# A minibinder against the potassium-efflux protein KefC

The starting design is a 63-residue minibinder of four helices, lying against a mostly helical surface of the glutathione-regulated potassium-efflux system protein KefC from Dehalobacterium formicoaceticum. Every structure and outcome here is computed rather than measured, with binding predicted from a model's assessment of the interface.

Target sequence, possibly a single domain: MKLFEKKKTDYTVIIGCGRFGSSLANALCNGGGVVLVIDRNNDAFSKIVAPSLYLGFTTLIGDATDIDVLREAQVEKATAVIVATNNDNTNIMIAQIVKELFKKERVIAKLNDTERECVYRKLGIDTISPAALFVKESCSWLSGAQEAVDV

Starting design: GPEEEAEIMRDFLKDIGNDELLEKFEEAVKTSGPLKAILFAVENLSDEEYDAYVEKAKEYYAQ

Predicted complex (target, then binder):
Amino acid sequence: MKLFEKKKTDYTVIIGCGRFGSSLANALCNGGGVVLVIDRNNDAFSKIVAPSLYLGFTTLIGDATDIDVLREAQVEKATAVIVATNNDNTNIMIAQIVKELFKKERVIAKLNDTERECVYRKLGIDTISPAALFVKESCSWLSGAQEAVDV
Amino acid sequence: GPEEEAEIMRDFLKDIGNDELLEKFEEAVKTSGPLKAILFAVENLSDEEYDAYVEKAKEYYAQ
Repeated sequence: MKLFEKKKTDYTVIIGCGRFGSSLANALCNGGGVVLVIDRNNDAFSKIVAPSLYLGFTTLIGDATDIDVLREAQVEKATAVIVATNNDNTNIMIAQIVKELFKKERVIAKLNDTERECVYRKLGIDTISPAALFVKESCSWLSGAQEAVDV
Repeated sequence: GPEEEAEIMRDFLKDIGNDELLEKFEEAVKTSGPLKAILFAVENLSDEEYDAYVEKAKEYYAQ
């Protein structure tokens, strides 16, 4: 019974098909769920090479800052959304749209510039950073002093 | 899966002789898991190394 309720409904949306996004897609393609990857450039999808490419994997060409692209991707049905472009400002904008307009709480953004982590954290956006893989730092001005410290 | 992708990356790093990145990759596998280790490694490859890695992965999945 519990297998029926959880196992077959995972739907992951990955925004950006660069090295990070495509490597994530490759790692997830055999996991039994559905993966949708969004990128502006169709050529980027050639980086996805895992064998579940045709069965558990789909692509959408589009600009994910466009709400109609996110609607076409049905992000409201996603169990997770990973925002993985190479531009932190773009990642922040898309993550805010996904959280605020589509009410998705499980949004993870690729952190490109580690000094930008406090911006994501202040906005309540969870991050993953290859550059800071072994170091976990929240914005230091938030360390118990959110109302007391101004930088 | 993540373990299979990690084996491809490990074999690749050994083949090209990038011992420094291989050491960091193996540490990341142990401390953060294979998925995060893969994501770390691809971001630290040169453009030429990354292109070669993609070709190795294609060959792996072809047979």

Binder helix 3 occupies the centre. Its Leu35 and Leu39 cover a patch formed by target Phe20, Ser23 and Leu24, and its Glu43 makes a salt bridge with target Lys110. On one side, helices 2 and 3 meet target Leu133 and Phe134. On the other, helix 4 runs from target Arg19 to the loop at target Val49, while helix 1 touches target Asn26 and Ala27. Each trial modifies the best design so far, called the incumbent.

## The central helix and its flanks

Trial 1, p.Glu27Phe/p.Tyr50Glu/p.Lys58Tyr, gives a large predicted loss and is discarded. In the incumbent, binder Glu27 rests on target Phe134, binder Tyr50 on target Arg19 and Lys47, and binder Lys58 on target Val49. The variant cannot be placed reliably, so its contacts are unknown. Losing the ring at position 50 is one plausible cause.

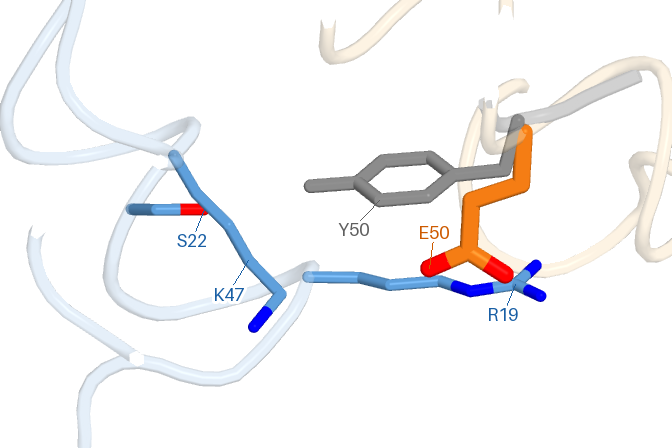
The p.Tyr50Glu substitution is overlaid on the earlier pose, with the old side chain gray, the new one orange, and target Arg19, Ser22 and Lys47 blue. Throughout, dashed lines are the polar contacts of just the one model drawn; the text counts only contacts that most of the models share.

In trial 2, p.Glu43Gln/p.Ala57Arg ranks far lower. Binder Glu43 lies against target Phe20 and Pro130 while pairing with target Lys110, and binder Ala57 just grazes target Val49. Glutamine cannot form that salt bridge, and arginine adds bulk and charge beside a nonpolar residue. Either could matter, but no trustworthy pose emerges to decide between them.

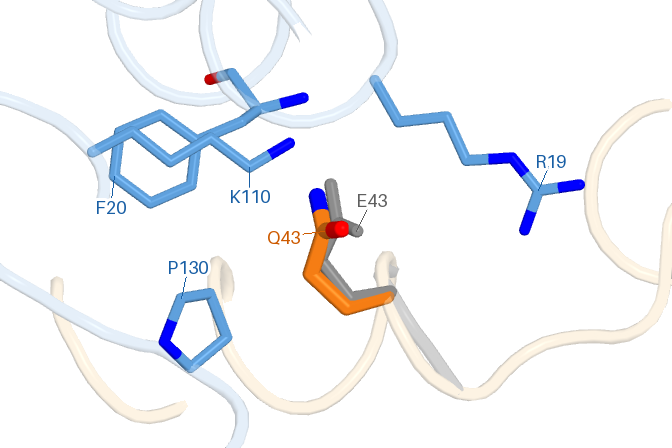
The p.Glu43Gln substitution is superimposed on the earlier pose beside target Arg19, Phe20, Lys110 and Pro130.

Trial 3, p.Phe40Val/p.Lys58Glu, is predicted to weaken binding severely, so the starting design stays. Binder Phe40 covers target Leu133, and binder Lys58 leans on target Val49. The shorter valine may leave the leucine uncovered, although the variant's placement is too uncertain to show this.

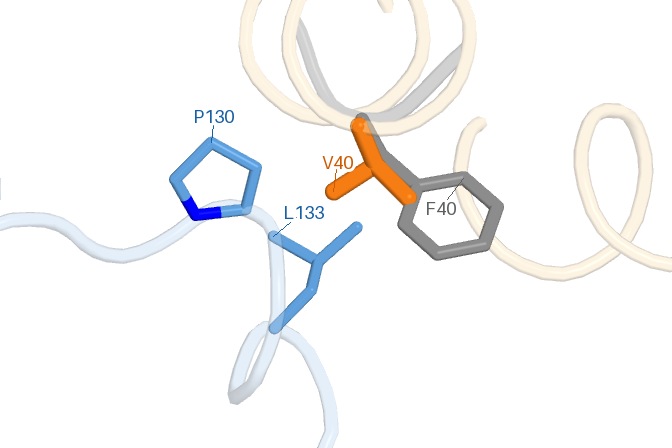
The p.Phe40Val substitution is laid onto the earlier pose near target Pro130 and Leu133.

Trial 4, p.Glu27Arg/p.Tyr50Phe, ranks higher and becomes the incumbent. Binder residue 27 leaves target Phe134 and comes just within reach of target Glu137, whose charge suits arginine. Binder Phe50 gives up the tyrosine's hydrogen bond to target Ser22 but still lies against target Arg19 and Lys47. Their long aliphatic stems can support a ring, so the hydroxyl appears dispensable, though either substitution could supply the gain.

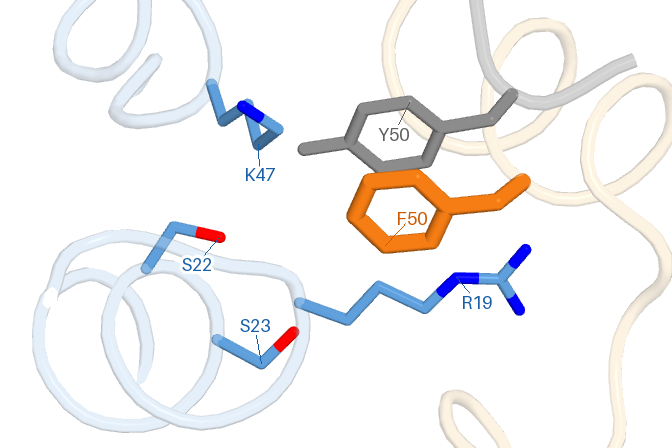
The p.Tyr50Phe substitution is shown with target Arg19, Ser22, Ser23 and Lys47.

## Around target Leu133 and Arg19

In trial 5, p.Ala28Val/p.Lys36Leu/p.Asn44Glu is predicted to improve binding and is carried forward. Binder Ala28 has no stable contact in the incumbent, whereas Val28 reaches target Phe134. Binder Leu36 settles on target Leu133, which the lysine only brushes, and binder residue 44 loses its contact with target Phe134. Better nonpolar cover of this hydrophobic pair is a reasonable explanation.

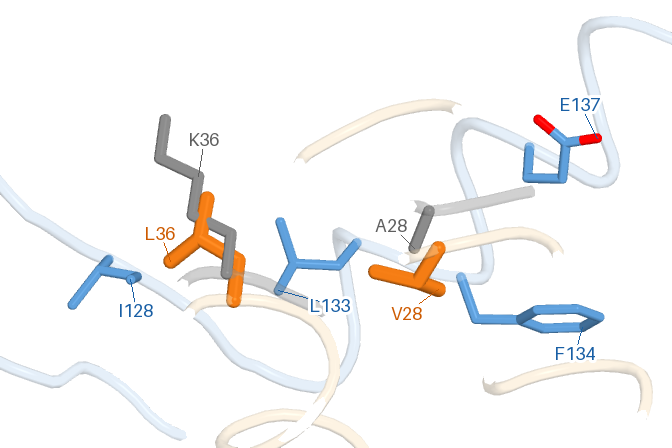
The p.Lys36Leu/p.Ala28Val substitutions appear with target Ile128, Leu133, Phe134 and Glu137.

Trial 6, p.Ile8Val/p.Leu36Lys/p.Phe50Tyr, brings a predicted loss and is dropped. Binder residue 8 has no lasting target contact in either form. Binder Tyr50 regains the hydrogen bond to target Ser22, and binder Lys36 still touches target Leu133, but puts a charge beside it. An added hydrogen bond does not guarantee a higher rank.

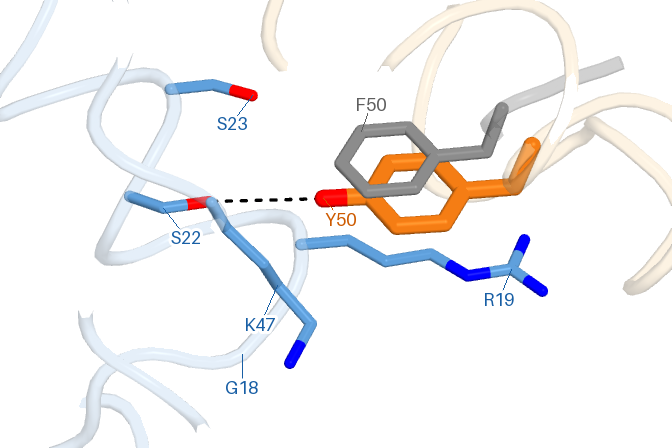
The p.Phe50Tyr substitution is drawn among target Arg19, Ser22, Ser23 and Lys47.

Trial 7, p.Asp11Asn/p.Ile16Val/p.Leu45Ala, is predicted to be harmless, ranking about level, and the incumbent stays. Binder residues 11 and 16 make no consistent target contact before or after. Binder residue 45 hydrogen-bonds to target Arg19 through its backbone, which alanine also provides.

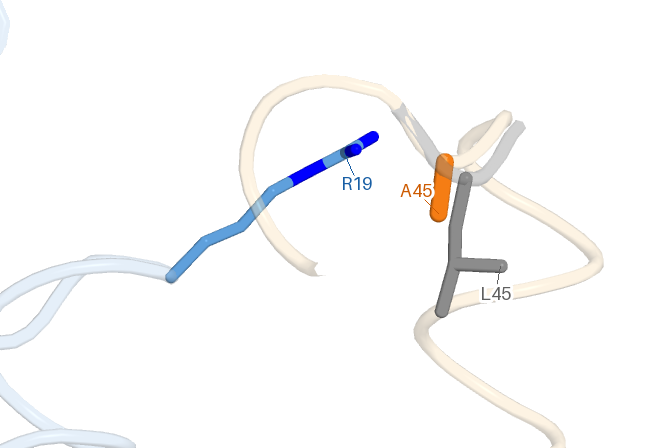
The p.Leu45Ala substitution is shown beside target Arg19.

## The rim of the interface

In trial 8, p.Gly1Ser/p.Arg27Glu/p.Tyr61Arg ranks lower and is set aside. Binder residue 1 keeps its backbone hydrogen bond with target Cys29. Binder residue 27 leaves target Glu137, perhaps through charge repulsion, and only skims target Phe134. Binder Arg61 holds target Val49 but loses the tyrosine's contact with target Ala50. New contacts from binder Ala57 to target Val49 and binder Lys58 to the backbone of target Ser46 apparently do not compensate.

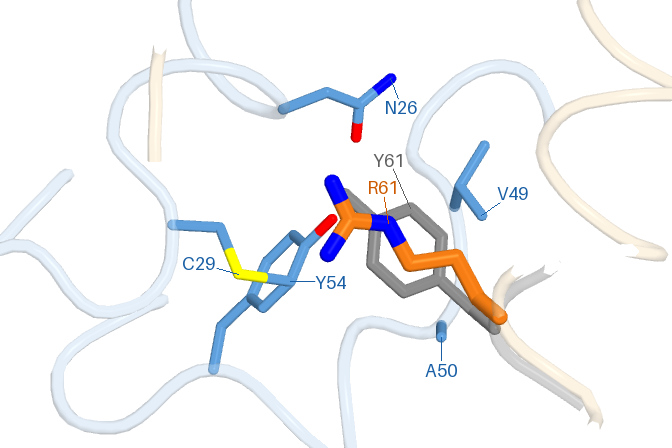
The p.Tyr61Arg substitution appears with target Asn26, Cys29, Val49, Ala50 and Tyr54.

Trial 9, p.Ser32Lys/p.Leu45Ala/p.Lys56Tyr, yields a predicted gain and becomes the incumbent. Where binder Ser32 hardly reaches target Leu133, the longer Lys32 hydrogen-bonds to its backbone. Binder Arg27 also gains contact with target Phe134. Binder Ala45 keeps the backbone bond to target Arg19, and binder residue 56 remains without a steady partner. Lys32 is thus the likeliest contributor, though it is not tested alone.

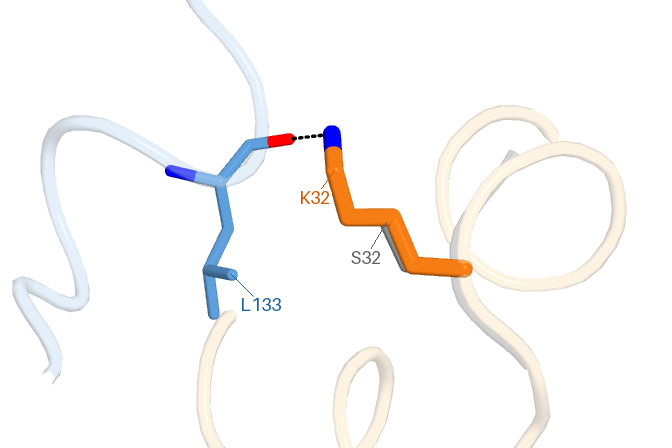
The p.Ser32Lys substitution is drawn next to target Leu133.

Trial 10, p.Glu5Arg/p.Leu36Ile, is predicted to impair binding and is not kept. Binder Arg5 retains the glutamate's packing and adds hydrogen bonds to the backbone of target Asn26 and Val49. However, binder Ile36 scarcely meets target Leu133, binder Lys24 and Arg27 leave target Phe134, and binder Tyr61 leaves target Ala50. Isoleucine branches nearer the backbone than leucine and may fit less well.

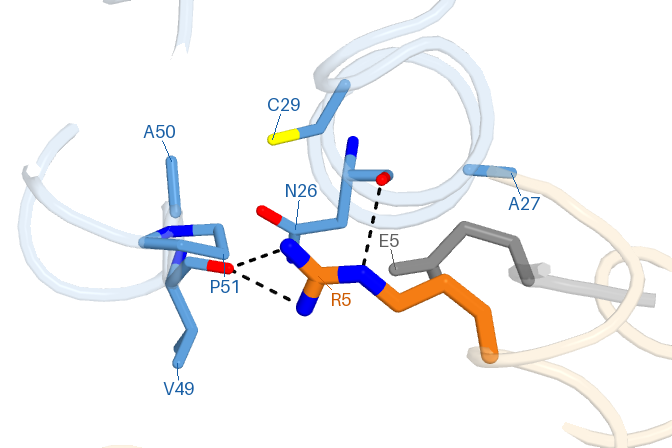
The p.Glu5Arg substitution is shown with target Asn26, Ala27, Cys29 and Val49 to Pro51.

## Binder helices 2 and 3 and their neighbours

In trial 11, p.Leu36Trp/p.Ala57Asn/p.Lys58Glu ranks lower, leaving the incumbent in place. Binder Trp36 extends beyond target Leu133 to target Phe4 and Ile128. Binder Asn57 meets target Val49 more fully than alanine does, and binder Glu58 keeps the lysine's contact there. These contacts do not explain the loss.

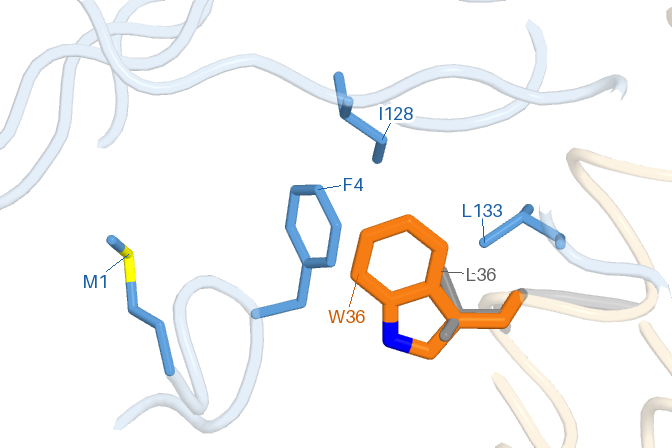
The p.Leu36Trp substitution appears among target Met1, Phe4, Ile128 and Leu133.

Trial 12, p.Glu5Asn/p.Lys32Arg/p.Glu43Thr, is predicted to be harmful and is discarded. Binder Asn5 exchanges packing against target Asn26 for a hydrogen bond to its backbone. Binder Arg32 touches target Leu133 without the lysine's hydrogen bond and brings its charge near target Lys136. Binder Thr43 keeps target Pro130 but loses target Phe20 and the salt bridge to target Lys110. Poorer electrostatics at either site could be responsible.

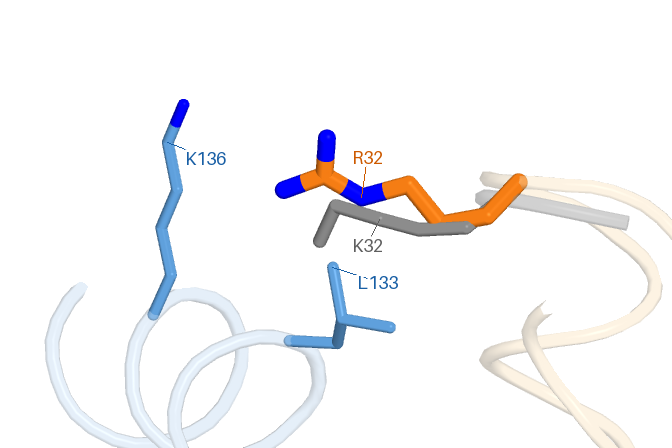
The p.Lys32Arg substitution is drawn with target Leu133 and Lys136.

Trial 13, p.Val28Ala/p.Ile38Met, gives a predicted loss, and the incumbent stands. Binder Met38 rests on target Ser23, which the isoleucine only grazes, but binder residues 27 and 28 both lose target Phe134. Together with trial 5, this suggests that valine supplies useful reach toward that ring.

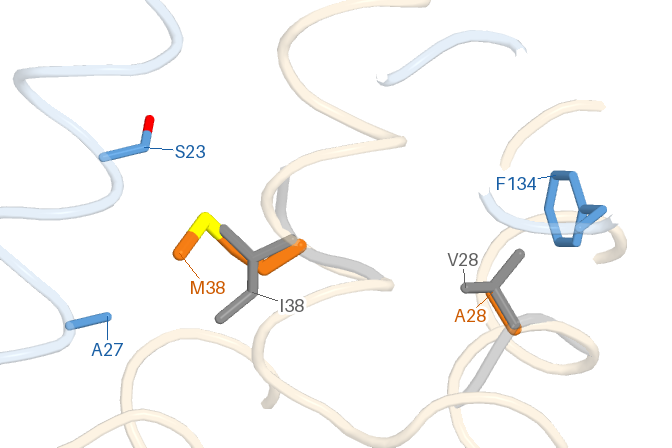
The p.Val28Ala/p.Ile38Met substitutions appear with target Ser23, Ala27 and Phe134, with the old binder laid onto the new pose.

In trial 14, p.Leu36Asp/p.Ala45Met/p.Ala57Met ranks far lower and is dropped. The binder shifts, and the substituted positions lose their respective contacts with target Leu133, Arg19 and Val49. Binder Arg27, Val28 and Phe40 also come away from target Leu133 and Phe134. Aspartate is a likely culprit, since burying a carboxylate against leucine is costly, but the methionines may contribute.

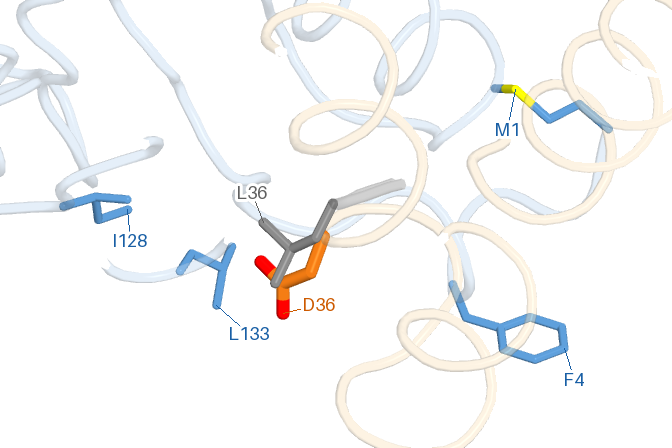
The p.Leu36Asp substitution is shown with target Met1, Phe4, Ile128 and Leu133.

Trial 15, p.Lys32Trp/p.Ile38Ser/p.Ala45Tyr, is predicted to weaken binding and is not adopted. Binder Trp32 preserves the hydrogen bond to target Leu133 and adds packing there and on target Lys136. Binder Tyr45 keeps the backbone bond to target Arg19, while binder Ser38 loses a marginal contact with target Ala27. The cost may lie elsewhere, as binder Phe40 leaves target Leu133 and binder Glu43 leaves target Phe20.

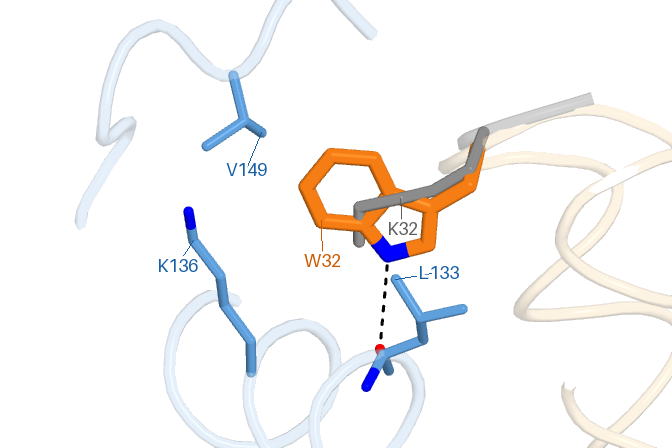
The p.Lys32Trp substitution is drawn beside target Leu133, Lys136 and Val149.

Trial 16, p.Lys32Pro/p.Leu36Gly, produces a large predicted loss and is discarded. The binder moves, and its residues 32, 36 and 40 all lose hold of target Leu133. Proline and glycine remove the contacting side chains and may also destabilize their helices.

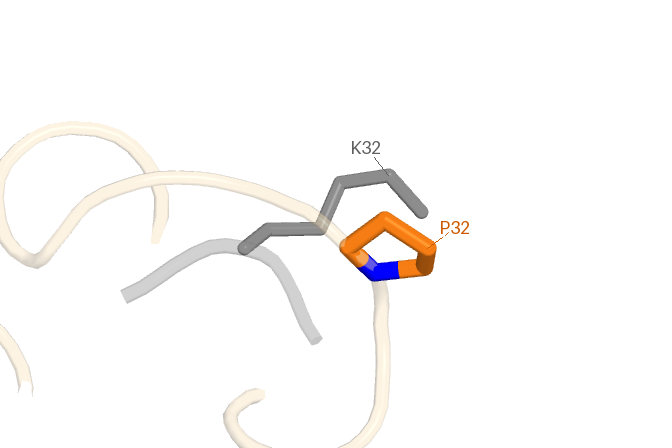
The p.Lys32Pro substitution is shown with the old binder laid onto the new pose and no target residue near enough to draw.

## The whole interface

The best design comes from trial 9 and ranks far higher than the start, with a confidently predicted interface. It carries p.Glu27Arg/p.Ala28Val/p.Ser32Lys/p.Lys36Leu/p.Asn44Glu/p.Leu45Ala/p.Tyr50Phe/p.Lys56Tyr.

Final design: GPEEEAEIMRDFLKDIGNDELLEKFERVVKTKGPLLAILFAVEEASDEEFDAYVEYAKEYYAQ

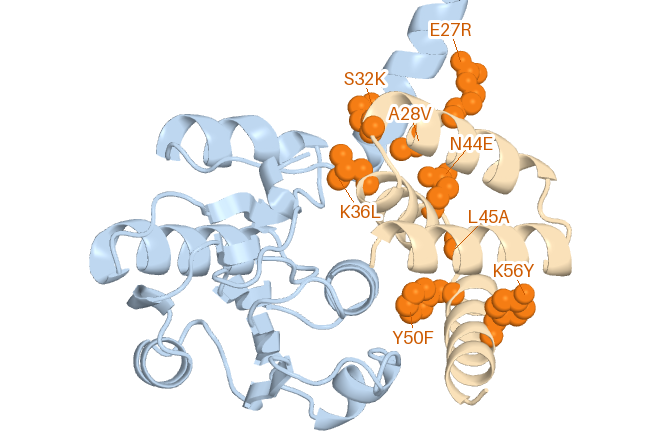
The final complex has the target in pale blue, the binder in pale orange, and side chains that differ from the start as orange spheres.

The predictions favor nonpolar cover for target Leu133 and Phe134, supplied by binder Val28, Leu36 and Phe40. Around this patch they favor long, positive side chains, with binder Arg27 pairing with target Glu137 and binder Lys32 reaching the backbone of target Leu133. They also favor an acid at binder position 43 for target Lys110, and aromatic rings at binder positions 50 and 61 for target Arg19 and the Val49 loop. Because substitutions come in groups, each preference is an inference.

Binder Leu35, Leu39 and Val42 provide central packing, and binder Asp47 pairs with target Arg19, but none is varied. Binder position 45 acts through its backbone, so alanine appears sufficient. The predictions count against designs that put a charge or glycine at binder position 36, proline at 32, smaller residues at 28 or 40, or a neutral residue at 43, and against gaining peripheral contacts at the expense of the hydrophobic patch.